# Probing a Helical Binder Against a Helix-Turn-Helix Regulator

Our target is a helix-turn-helix transcriptional regulator from Clostridia, possibly one domain of a longer protein. Regulators of this family typically bind DNA to control transcription.

Target sequence: MGDRIRETRKRLNLTQEQLAESLDISVNYISEIERSLKHPSLQVFIKLIEVLDVSADYLLRDTVSTRNLYGDKVLGRKLERLTPKQRVALEALIDTYIEYLD

The site lies toward the end of this chain, mostly on helices. It offers a greasy surface, including L75, L90, L93, I94, Y97, I98 and L101, bordered by the basic residues K78, R81 and K85.

The binder is a 94-residue helical minibinder.

Starting binder: HSSKLSEEEVIEELIKIGLKILRLIKNGNLSDPKTRFQLIINLTDLMVVLFENKVSEKILKEAREIVIKEHPEYKDIAIELFNHLIEILREFNQ

The predicted pose of the binder on its target:
Amino acid sequence: MGDRIRETRKRLNLTQEQLAESLDISVNYISEIERSLKHPSLQVFIKLIEVLDVSADYLLRDTVSTRNLYGDKVLGRKLERLTPKQRVALEALIDTYIEYLD
Amino acid sequence: HSSKLSEEEVIEELIKIGLKILRLIKNGNLSDPKTRFQLIINLTDLMVVLFENKVSEKILKEAREIVIKEHPEYKDIAIELFNHLIEILREFNQ
């Protein structure tokens, strides 16, 4: 997640200061998020999607495939409460509604 | 002392989360990344409630009927969502 946030910010020619201002958070917090030292809160994550104009899937792609290493603090903790088999069922349930977009 | 949920409290939690999901599907723009992420979070919460409270098929059917009665605008998608959860439970109870 952090690496993809940094790459997207740089692609948009935004400084960490400019991104922090847009998100109404500290520059230090942005720096920690980009270095994967902290996970953004749900509110900050939603604002990141808006400001960076990226999908949640793009930012979470590595988290879903390697979620035991990163764990979105909110989503990852919820996913850890499910067994691997239950997570497969959750993915199928999500795909029912997300694929509906096609 | 422990926050052990009664059957009624579990039904209320299922309805609360279910309505958030149904509103996102019916009224939300699922092409919007924010809406998709909110949907993922609420579907995850629903699955956690389902399995942590060992929710029965009977409880899911009861919650479904309450949603349909109180929120007929969501009838078709509520039937789809709750029946899908029932099928998930059946797979795990075999």

Helix 2 of the binder does most of the touching. Its I40, L43 and M47 meet the greasy surface, while D45 and E52 form salt bridges with the target's K78 and R81. Helix 4 adds L81, H84, I88 and F92.

Nobody has measured binding here: the structures and the effects I describe all come out of a computer model. Each design mutates the running best, which is replaced only when a design is predicted to be better.

## P33→A / F51→L

We open with two mutations on helix 2, P33→A and F51→L. I'd flag this design as a possible large loss of affinity, as predicted, so the start remains the running best. Beforehand, P33 has no steady contact with the target, and F51 rests on the target's Q86. The mutant has no reliable modelled pose, so the contacts can't tell us why, or which mutation matters.

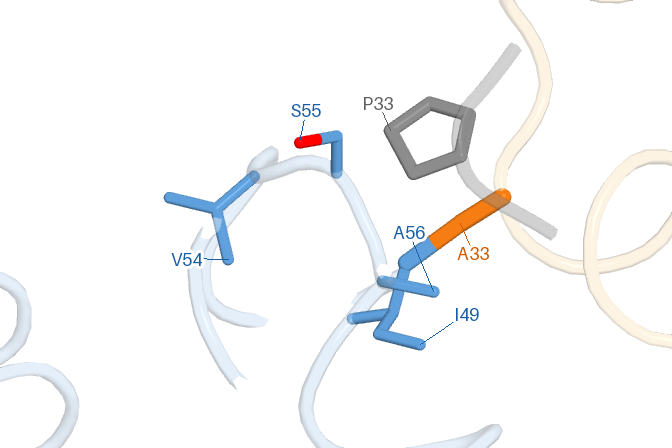
Close-up of P33→A, old side chain gray, new one orange, with target residues I49, V54, S55 and A56 in blue. In every panel, a dashed line is a polar contact in that particular model; some don't hold up in repeat predictions, and the text doesn't count them.

## L43→H / F92→I

Next come L43→H on helix 2 and F92→I on helix 4. Logged against the running best, this design is predicted to be worse, and it is set aside. H43 still touches the target's L93 and I94, and adds Y97. I92 keeps K85 and Q86 but loses A89. Nearby, R36 lets go of I98 and I40 of I94. A plausible reason is that histidine, being more polar than leucine, suits this greasy patch less well.

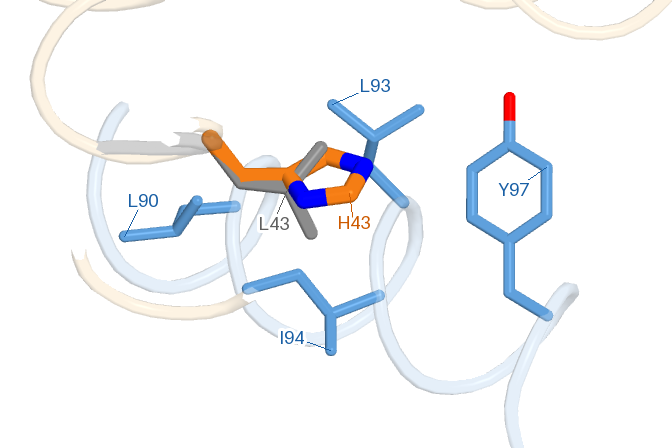
Close-up of L43→H, the old binder laid onto the new pose, with target residues L90, L93, I94 and Y97.

## L43→I / L81→I

Now L43→I on helix 2 is paired with L81→I on helix 4. With these mutations the binder's hold on the target is predicted to loosen, and the running best stands. Yet I43 keeps L93 and I94 and gains L90, and I81 still touches Y97. The one listed loss is between the binder's M47 and the target's L82. These contacts don't really account for the result.

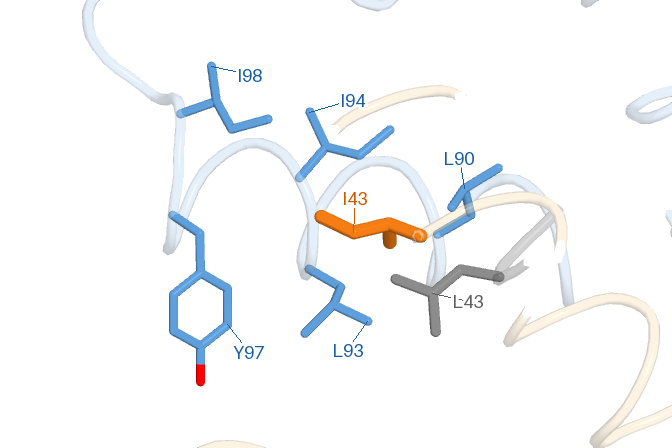
Close-up of L43→I, with target residues L90, L93, I94, Y97 and I98.

## L30→K / V48→I

Here L30→K, in the loop before helix 2, joins V48→I, further along that helix. Flag this one as a possible affinity gain, by prediction; both mutations carry forward into a new running best. K30 keeps its contact with the target's L101 and adds a side-chain hydrogen bond to the backbone of Y100. I48 keeps R81 and L82 and reaches K78 as well. Isoleucine's extra bulk over valine may help, but the two mutations aren't separated.

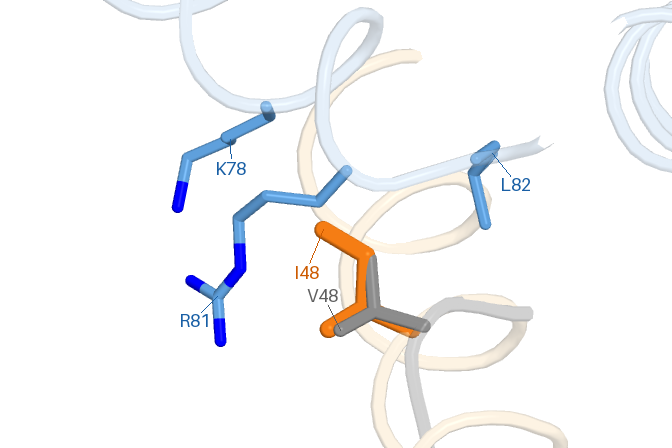
Close-up of V48→I, with target residues K78, R81 and L82.

## K30→D / F92→M

We return to the loop with K30→D, alongside F92→M on helix 4. The log entry reads: predicted equivalent to the running best, which we therefore keep. D30 still touches L101 but loses the hydrogen bond to Y100's backbone. M92 holds K85 and Q86 and gives up A89. Perhaps neither lost contact counts for much, though a pair could also hide opposing effects.

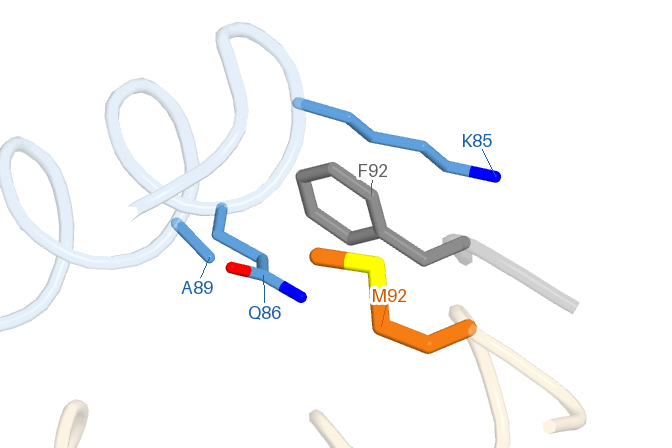
Close-up of F92→M, with target residues K85, Q86 and A89.

## L39→F / H84→L

L39→F sits mid-helix 2, and H84→L on helix 4. With this pair, the binder's predicted hold loosens a great deal, and the running best is unchanged. L39 touches the target's Y97, I98 and L101; F39 loses I98. L84 keeps L93 but swaps T96 for Y97. Binder residues T35, F37 and L43 each lose a contact too. The larger phenylalanine may fit poorly among these neighbors, though H84→L could share the blame.

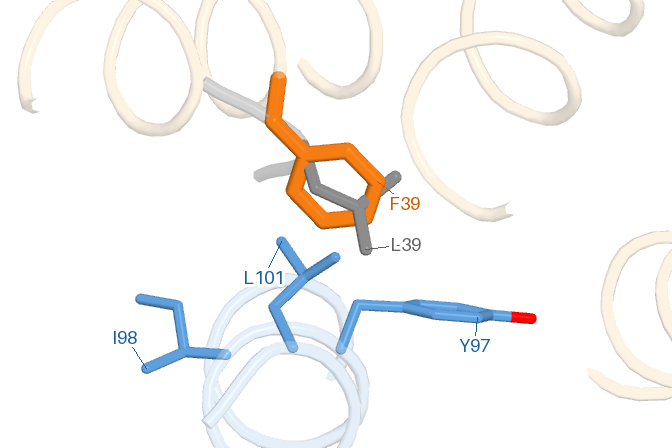
Close-up of L39→F, with target residues Y97, I98 and L101.

## I41→V / F51→W

Both mutations are on helix 2: I41→V and F51→W. The flag here is a possible loss of affinity, again only predicted, and neither mutation is kept. I41 touches the target's L75 and K78, whereas V41 only grazes L75. W51 still rests on Q86, and M47 loses L82. The shorter valine side chain probably reaches less of the target, but tryptophan's part is unresolved.

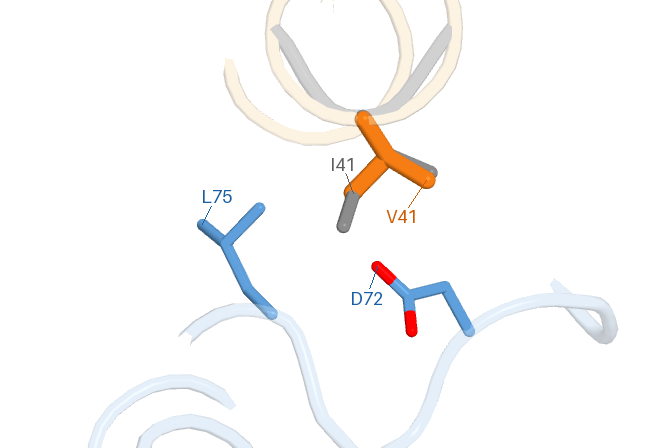
Close-up of I41→V, the old binder laid onto the new pose, with target residues D72 and L75.

## L39→W / D45→F

L39 changes again, this time L39→W, together with D45→F on the same helix. Logged against the running best, the design is predicted to be far worse, so we don't carry it on. What's at stake is L39's contact with Y97, I98 and L101, and D45's salt bridge with the target's K78. Phenylalanine has no charge to pair with that lysine, which may contribute. The mutant's pose is too uncertain to say more.

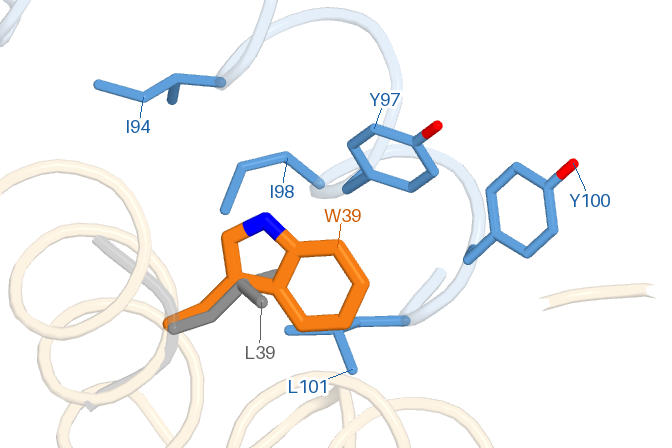
Close-up of L39→W, the variant laid onto the earlier design's pose, with target residues I94, Y97, I98, Y100 and L101.

## L39→D / D45→F

D45→F returns, now with L39→D. The binder's hold is expected to loosen greatly, and the running best stays put. Aspartate would put a charge where leucine meets Y97, I98 and L101, a likely mismatch with a greasy surface. Again the model settles on no trustworthy pose, and D45→F is present in both pairs, so the two effects can't be pulled apart.

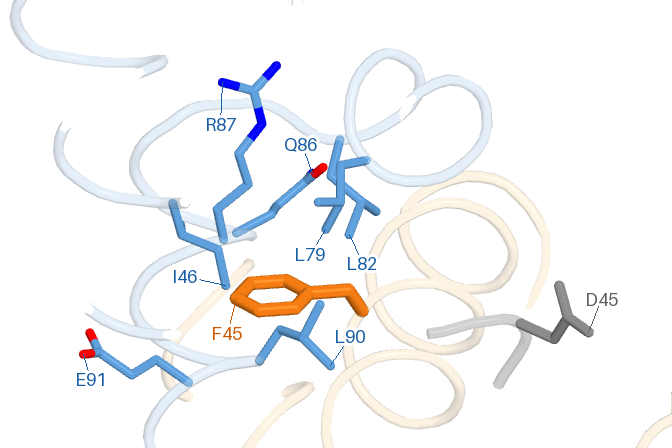
Close-up of D45→F, the variant laid onto the earlier design's pose, with target residues I46, L79, L82, Q86, R87, L90 and E91.

## K30→W / I40→L

Back to the loop for K30→W, with I40→L on helix 2. Flag it as a possible large drop in affinity, in the model's view; the running best survives. W30 still meets L101 but lacks the hydrogen bond to Y100's backbone. L40 keeps the target's L42, L75 and I94 and loses I98. T35, R36 and L39 each drop a contact, while H84 gains a hydrogen bond to T96. Leucine is as large as isoleucine but shaped differently, which may be why I98 is lost.

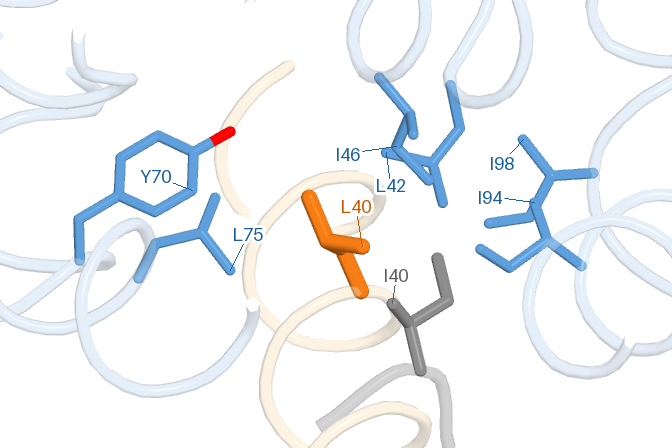
Close-up of I40→L, with target residues L42, I46, Y70, L75, I94 and I98.

## I77→T / I88→Q

This design changes helix 4 twice, I77→T and I88→Q. Against the running best, the log says worse, as a prediction, and both mutations are dropped. I77 touches the target's Y100, but T77 has no steady contact. I88 rests on L93, while Q88 only brushes A89, A92 and L93. Elsewhere, L85 gains L93, but I25, K30 and T35 lose contacts. Both replacements are more polar, which probably suits these greasy spots less.

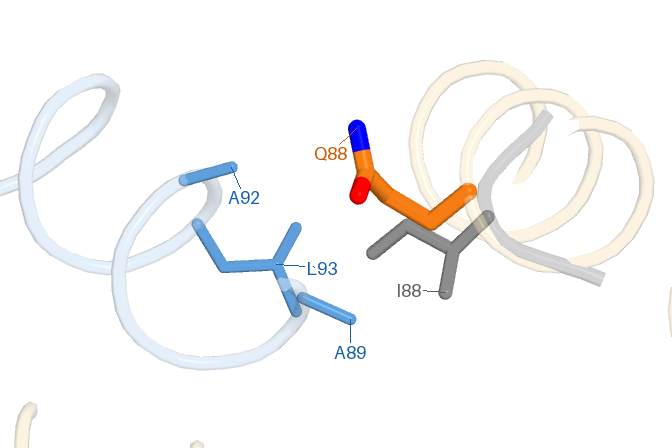
Close-up of I88→Q, with target residues A89, A92 and L93.

## K30→F / I77→F

Now two phenylalanines: K30→F in the loop and I77→F on helix 4. The predicted grip on the target loosens, and K30 and I77 stay in the running best. F30 keeps L101 but, without a polar group on its side chain, can't replace lysine's hydrogen bond to Y100's backbone. F77 loses its steady contact with Y100. I25, T35 and L39 also lose contacts, so the damage isn't confined to one spot.

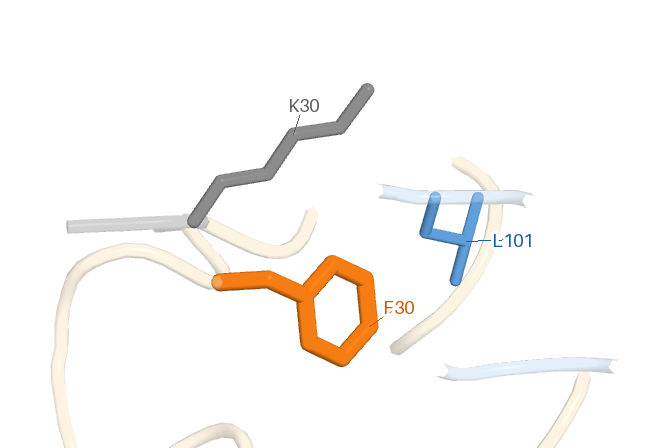
Close-up of K30→F, the old binder laid onto the new pose, with target residue L101.

## F37→Y / E80→Q

F37→Y is near the start of helix 2, and E80→Q is on helix 4. The flag: a possible affinity gain, so far as the model can tell. Both mutations carry forward, giving a new running best. Y37 still touches the target's G71 and adds a side-chain hydrogen bond to its backbone, which phenylalanine can't make. Q80 keeps its contact with Y97 and its hydrogen bond to Y100, and its backbone now bonds to Y97. I77 and I88 each lose a contact. The pair shares the credit.

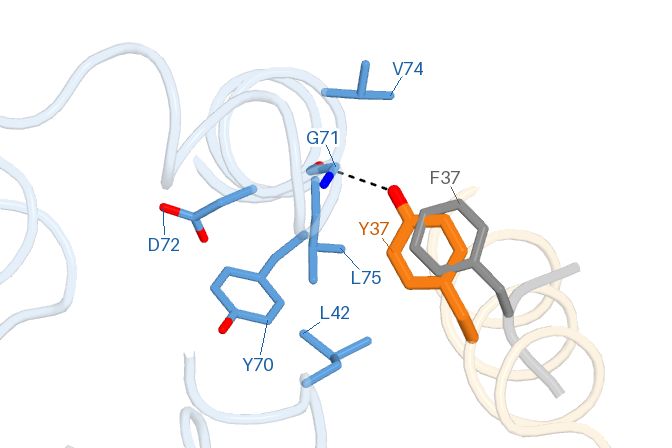
Close-up of F37→Y, with target residues L42, Y70, G71, D72, V74 and L75.

## E52→W / F92→Y

E52→W is late in helix 2, and F92→Y is on helix 4. Logged against the running best: worse, by prediction, so E52 and F92 remain. E52's salt bridge with R81 is gone, because tryptophan carries no charge; W52 instead touches R81 and hydrogen-bonds to its backbone. Y92 loses A89 but gains L42 and a hydrogen bond to Q86. Farther off, R36 loses its salt bridge with D102, and Y37 trades G71 for D72.

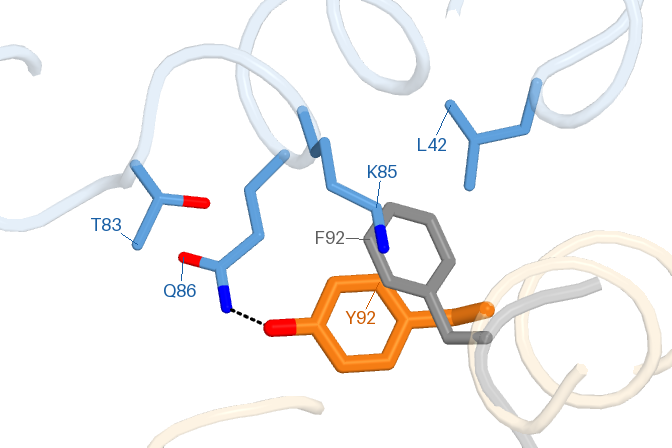
Close-up of F92→Y, the old binder laid onto the new pose, with target residues L42, T83, K85 and Q86.

## I25→A / K30→Q

I25→A is on helix 1, and K30→Q in the loop. With these, the modelled hold loosens severely, and the running best carries on. I25 touches the target's Y97 and Y100; A25 keeps only Y97, plausibly because alanine is so much smaller. Q30 still meets L101, as K30 does in this running best. L39 loses I98, and Q80 loses its contact and backbone hydrogen bond with Y97.

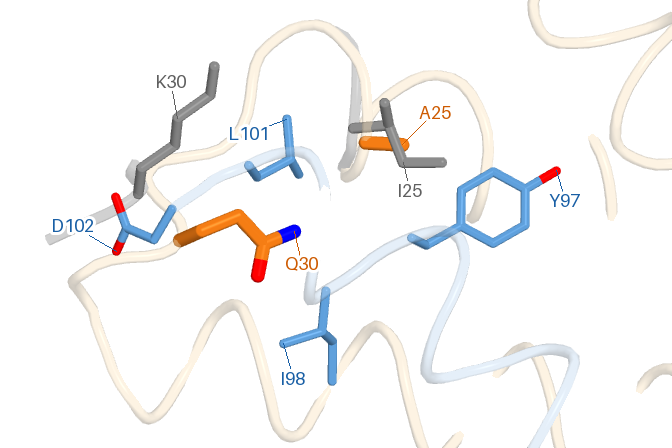
Close-up of K30→Q and I25→A, the old binder laid onto the new pose, with target residues Y97, I98, L101 and D102.

## L39→E / I48→F

On helix 2, L39→E meets I48→F. This is flagged as a possible major affinity loss, on computed evidence, and neither mutation is adopted. L39 sits against Y97, I98 and L101, where glutamate's charge is probably unwelcome. I48 touches K78, R81 and L82. With no dependable pose for the mutant, we can't see what becomes of either site.

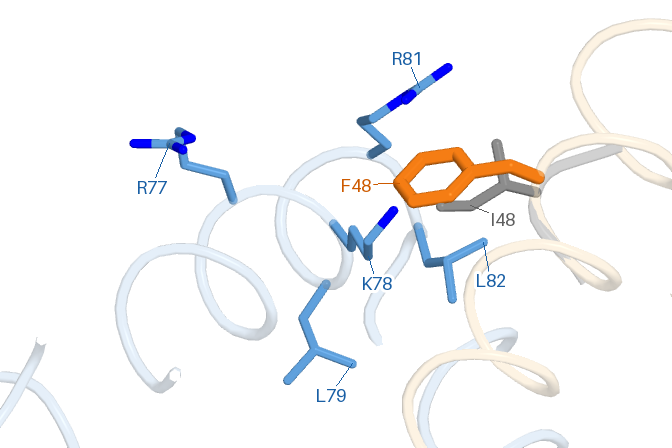
Close-up of I48→F, the variant laid onto the earlier design's pose, with target residues R77, K78, L79, R81 and L82.

## L39→I / L43→M

Two greasy-for-greasy swaps on helix 2: L39→I and L43→M. The log puts this design at worse than the running best, as predicted, and both leucines stay. I39 keeps I98 but loses Y97 and L101, perhaps because its branched shape differs from leucine's. M43 retains all three of its partners, L93, I94 and Y97. T35, I40 and Q80 also lose contacts.

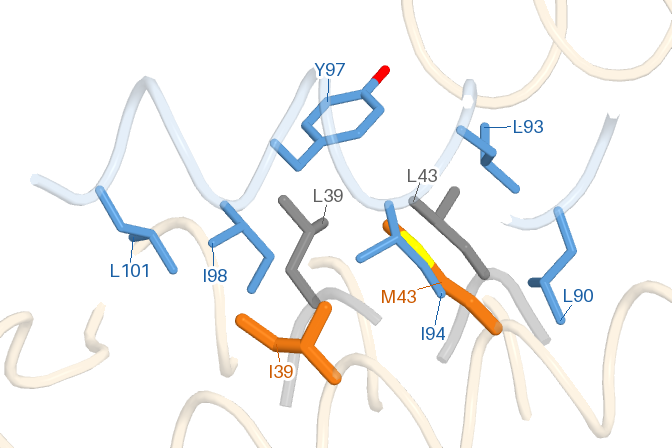
Close-up of L43→M and L39→I, with target residues L90, L93, I94, Y97, I98 and L101.

## L24→F / E52→P

L24→F is on helix 1, and E52→P on helix 2. The binder's hold is predicted to loosen drastically, leaving the running best as it was. Residue 24 grazes L101 before and after. P52, however, has no steady contact, and E52's salt bridge with R81 disappears. Proline is uncharged and tends to disrupt helices, so it is a reasonable suspect. R36 also loses its salt bridge with D102, and Y37 moves from G71 to D72.

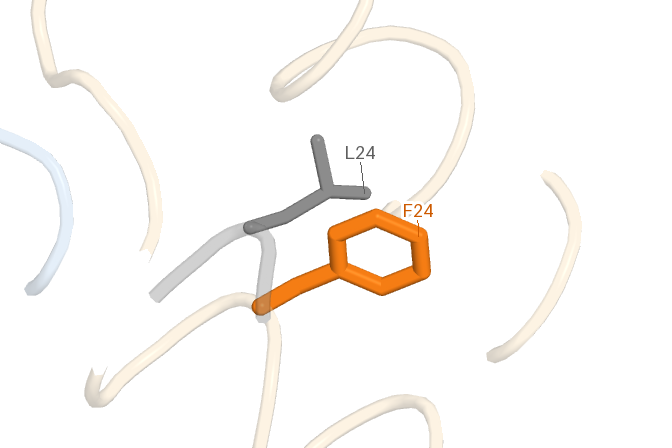
Close-up of L24→F, with no target residue close enough to be drawn.

## R36→Q / I48→F

Finally, R36→Q and I48→F, both on helix 2. Flag a possible steep loss of affinity, as modelled; the running best holds. Q36 still touches I98 but, being uncharged, can't keep arginine's salt bridge with D102. F48 retains K78, R81 and L82. The whole pose shifts, though: Y37 leaves G71 for the target's M1 and H39, and I40 loses I98.

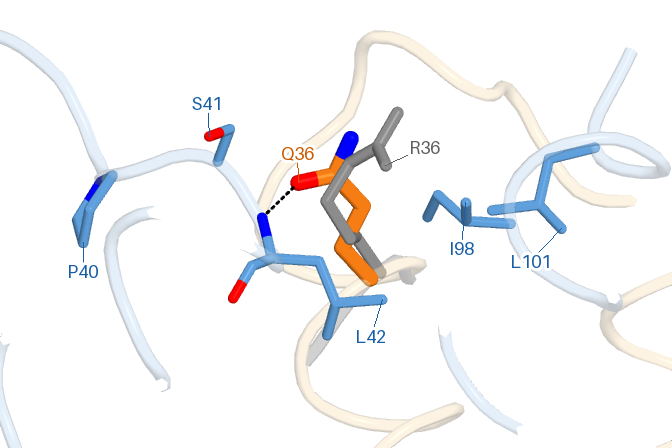
Close-up of R36→Q, the old binder laid onto the new pose, with target residues P40, S41, L42, I98 and L101.

## The design we end with

The overall best carries L30→K, V48→I, F37→Y and E80→Q, and is predicted to bind far better than the start.

Final binder: HSSKLSEEEVIEELIKIGLKILRLIKNGNKSDPKTRYQLIINLTDLMIVLFENKVSEKILKEAREIVIKEHPEYKDIAIQLFNHLIEILREFNQ

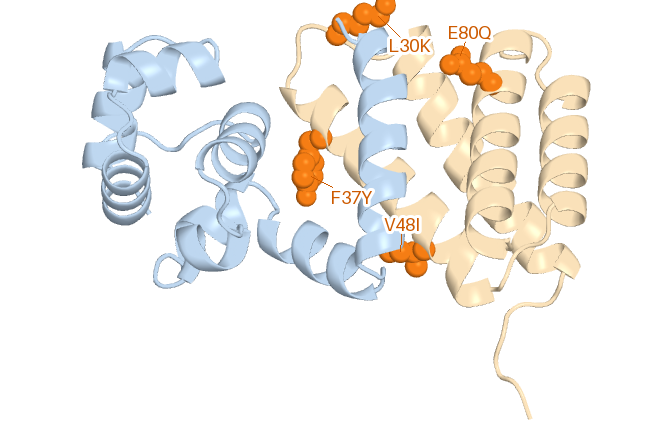
The whole final complex, target pale blue and binder pale orange, with the side chains that differ from the start as orange spheres.

## What this target wants from a binder

The predictions favor a helix 2 with a greasy face. At position 39, leucine meets Y97, I98 and L101; phenylalanine, tryptophan, isoleucine, aspartate and glutamate all appear in losing designs, though always with a partner mutation. Leucine is also the safe choice at 43, where histidine, isoleucine and methionine all come in worse pairs, even with their contacts kept. Isoleucine serves at 40 and 41.

Position 48 favors isoleucine over valine, within a winning pair, while phenylalanine there falls in two far worse designs. So greasy alone isn't enough: shape seems to matter.

Around that face, charge looks useful. Keep an acid at 45 for K78, an acid at 52 for R81, and arginine at 36 for D102. Replacing any of them goes with a predicted loss, though never in isolation. Proline at 52 looks especially risky.

At 37, tyrosine offers an aromatic ring plus a hydrogen bond to G71; at 80, glutamine reaches Y97 and Y100. They arrive together, so treat them as a pair. On helix 1, isoleucine at 25 is worth keeping. On helix 4, so are isoleucines at 77 and 88 and phenylalanine at 92, although methionine at 92 looks tolerable.

The loop at 30 is less clear. Lysine comes with a gain and aspartate with no change, while tryptophan, phenylalanine and glutamine sit in losing pairs whose partners may be responsible. The next useful experiment is to test these mutations one at a time, and then to measure binding.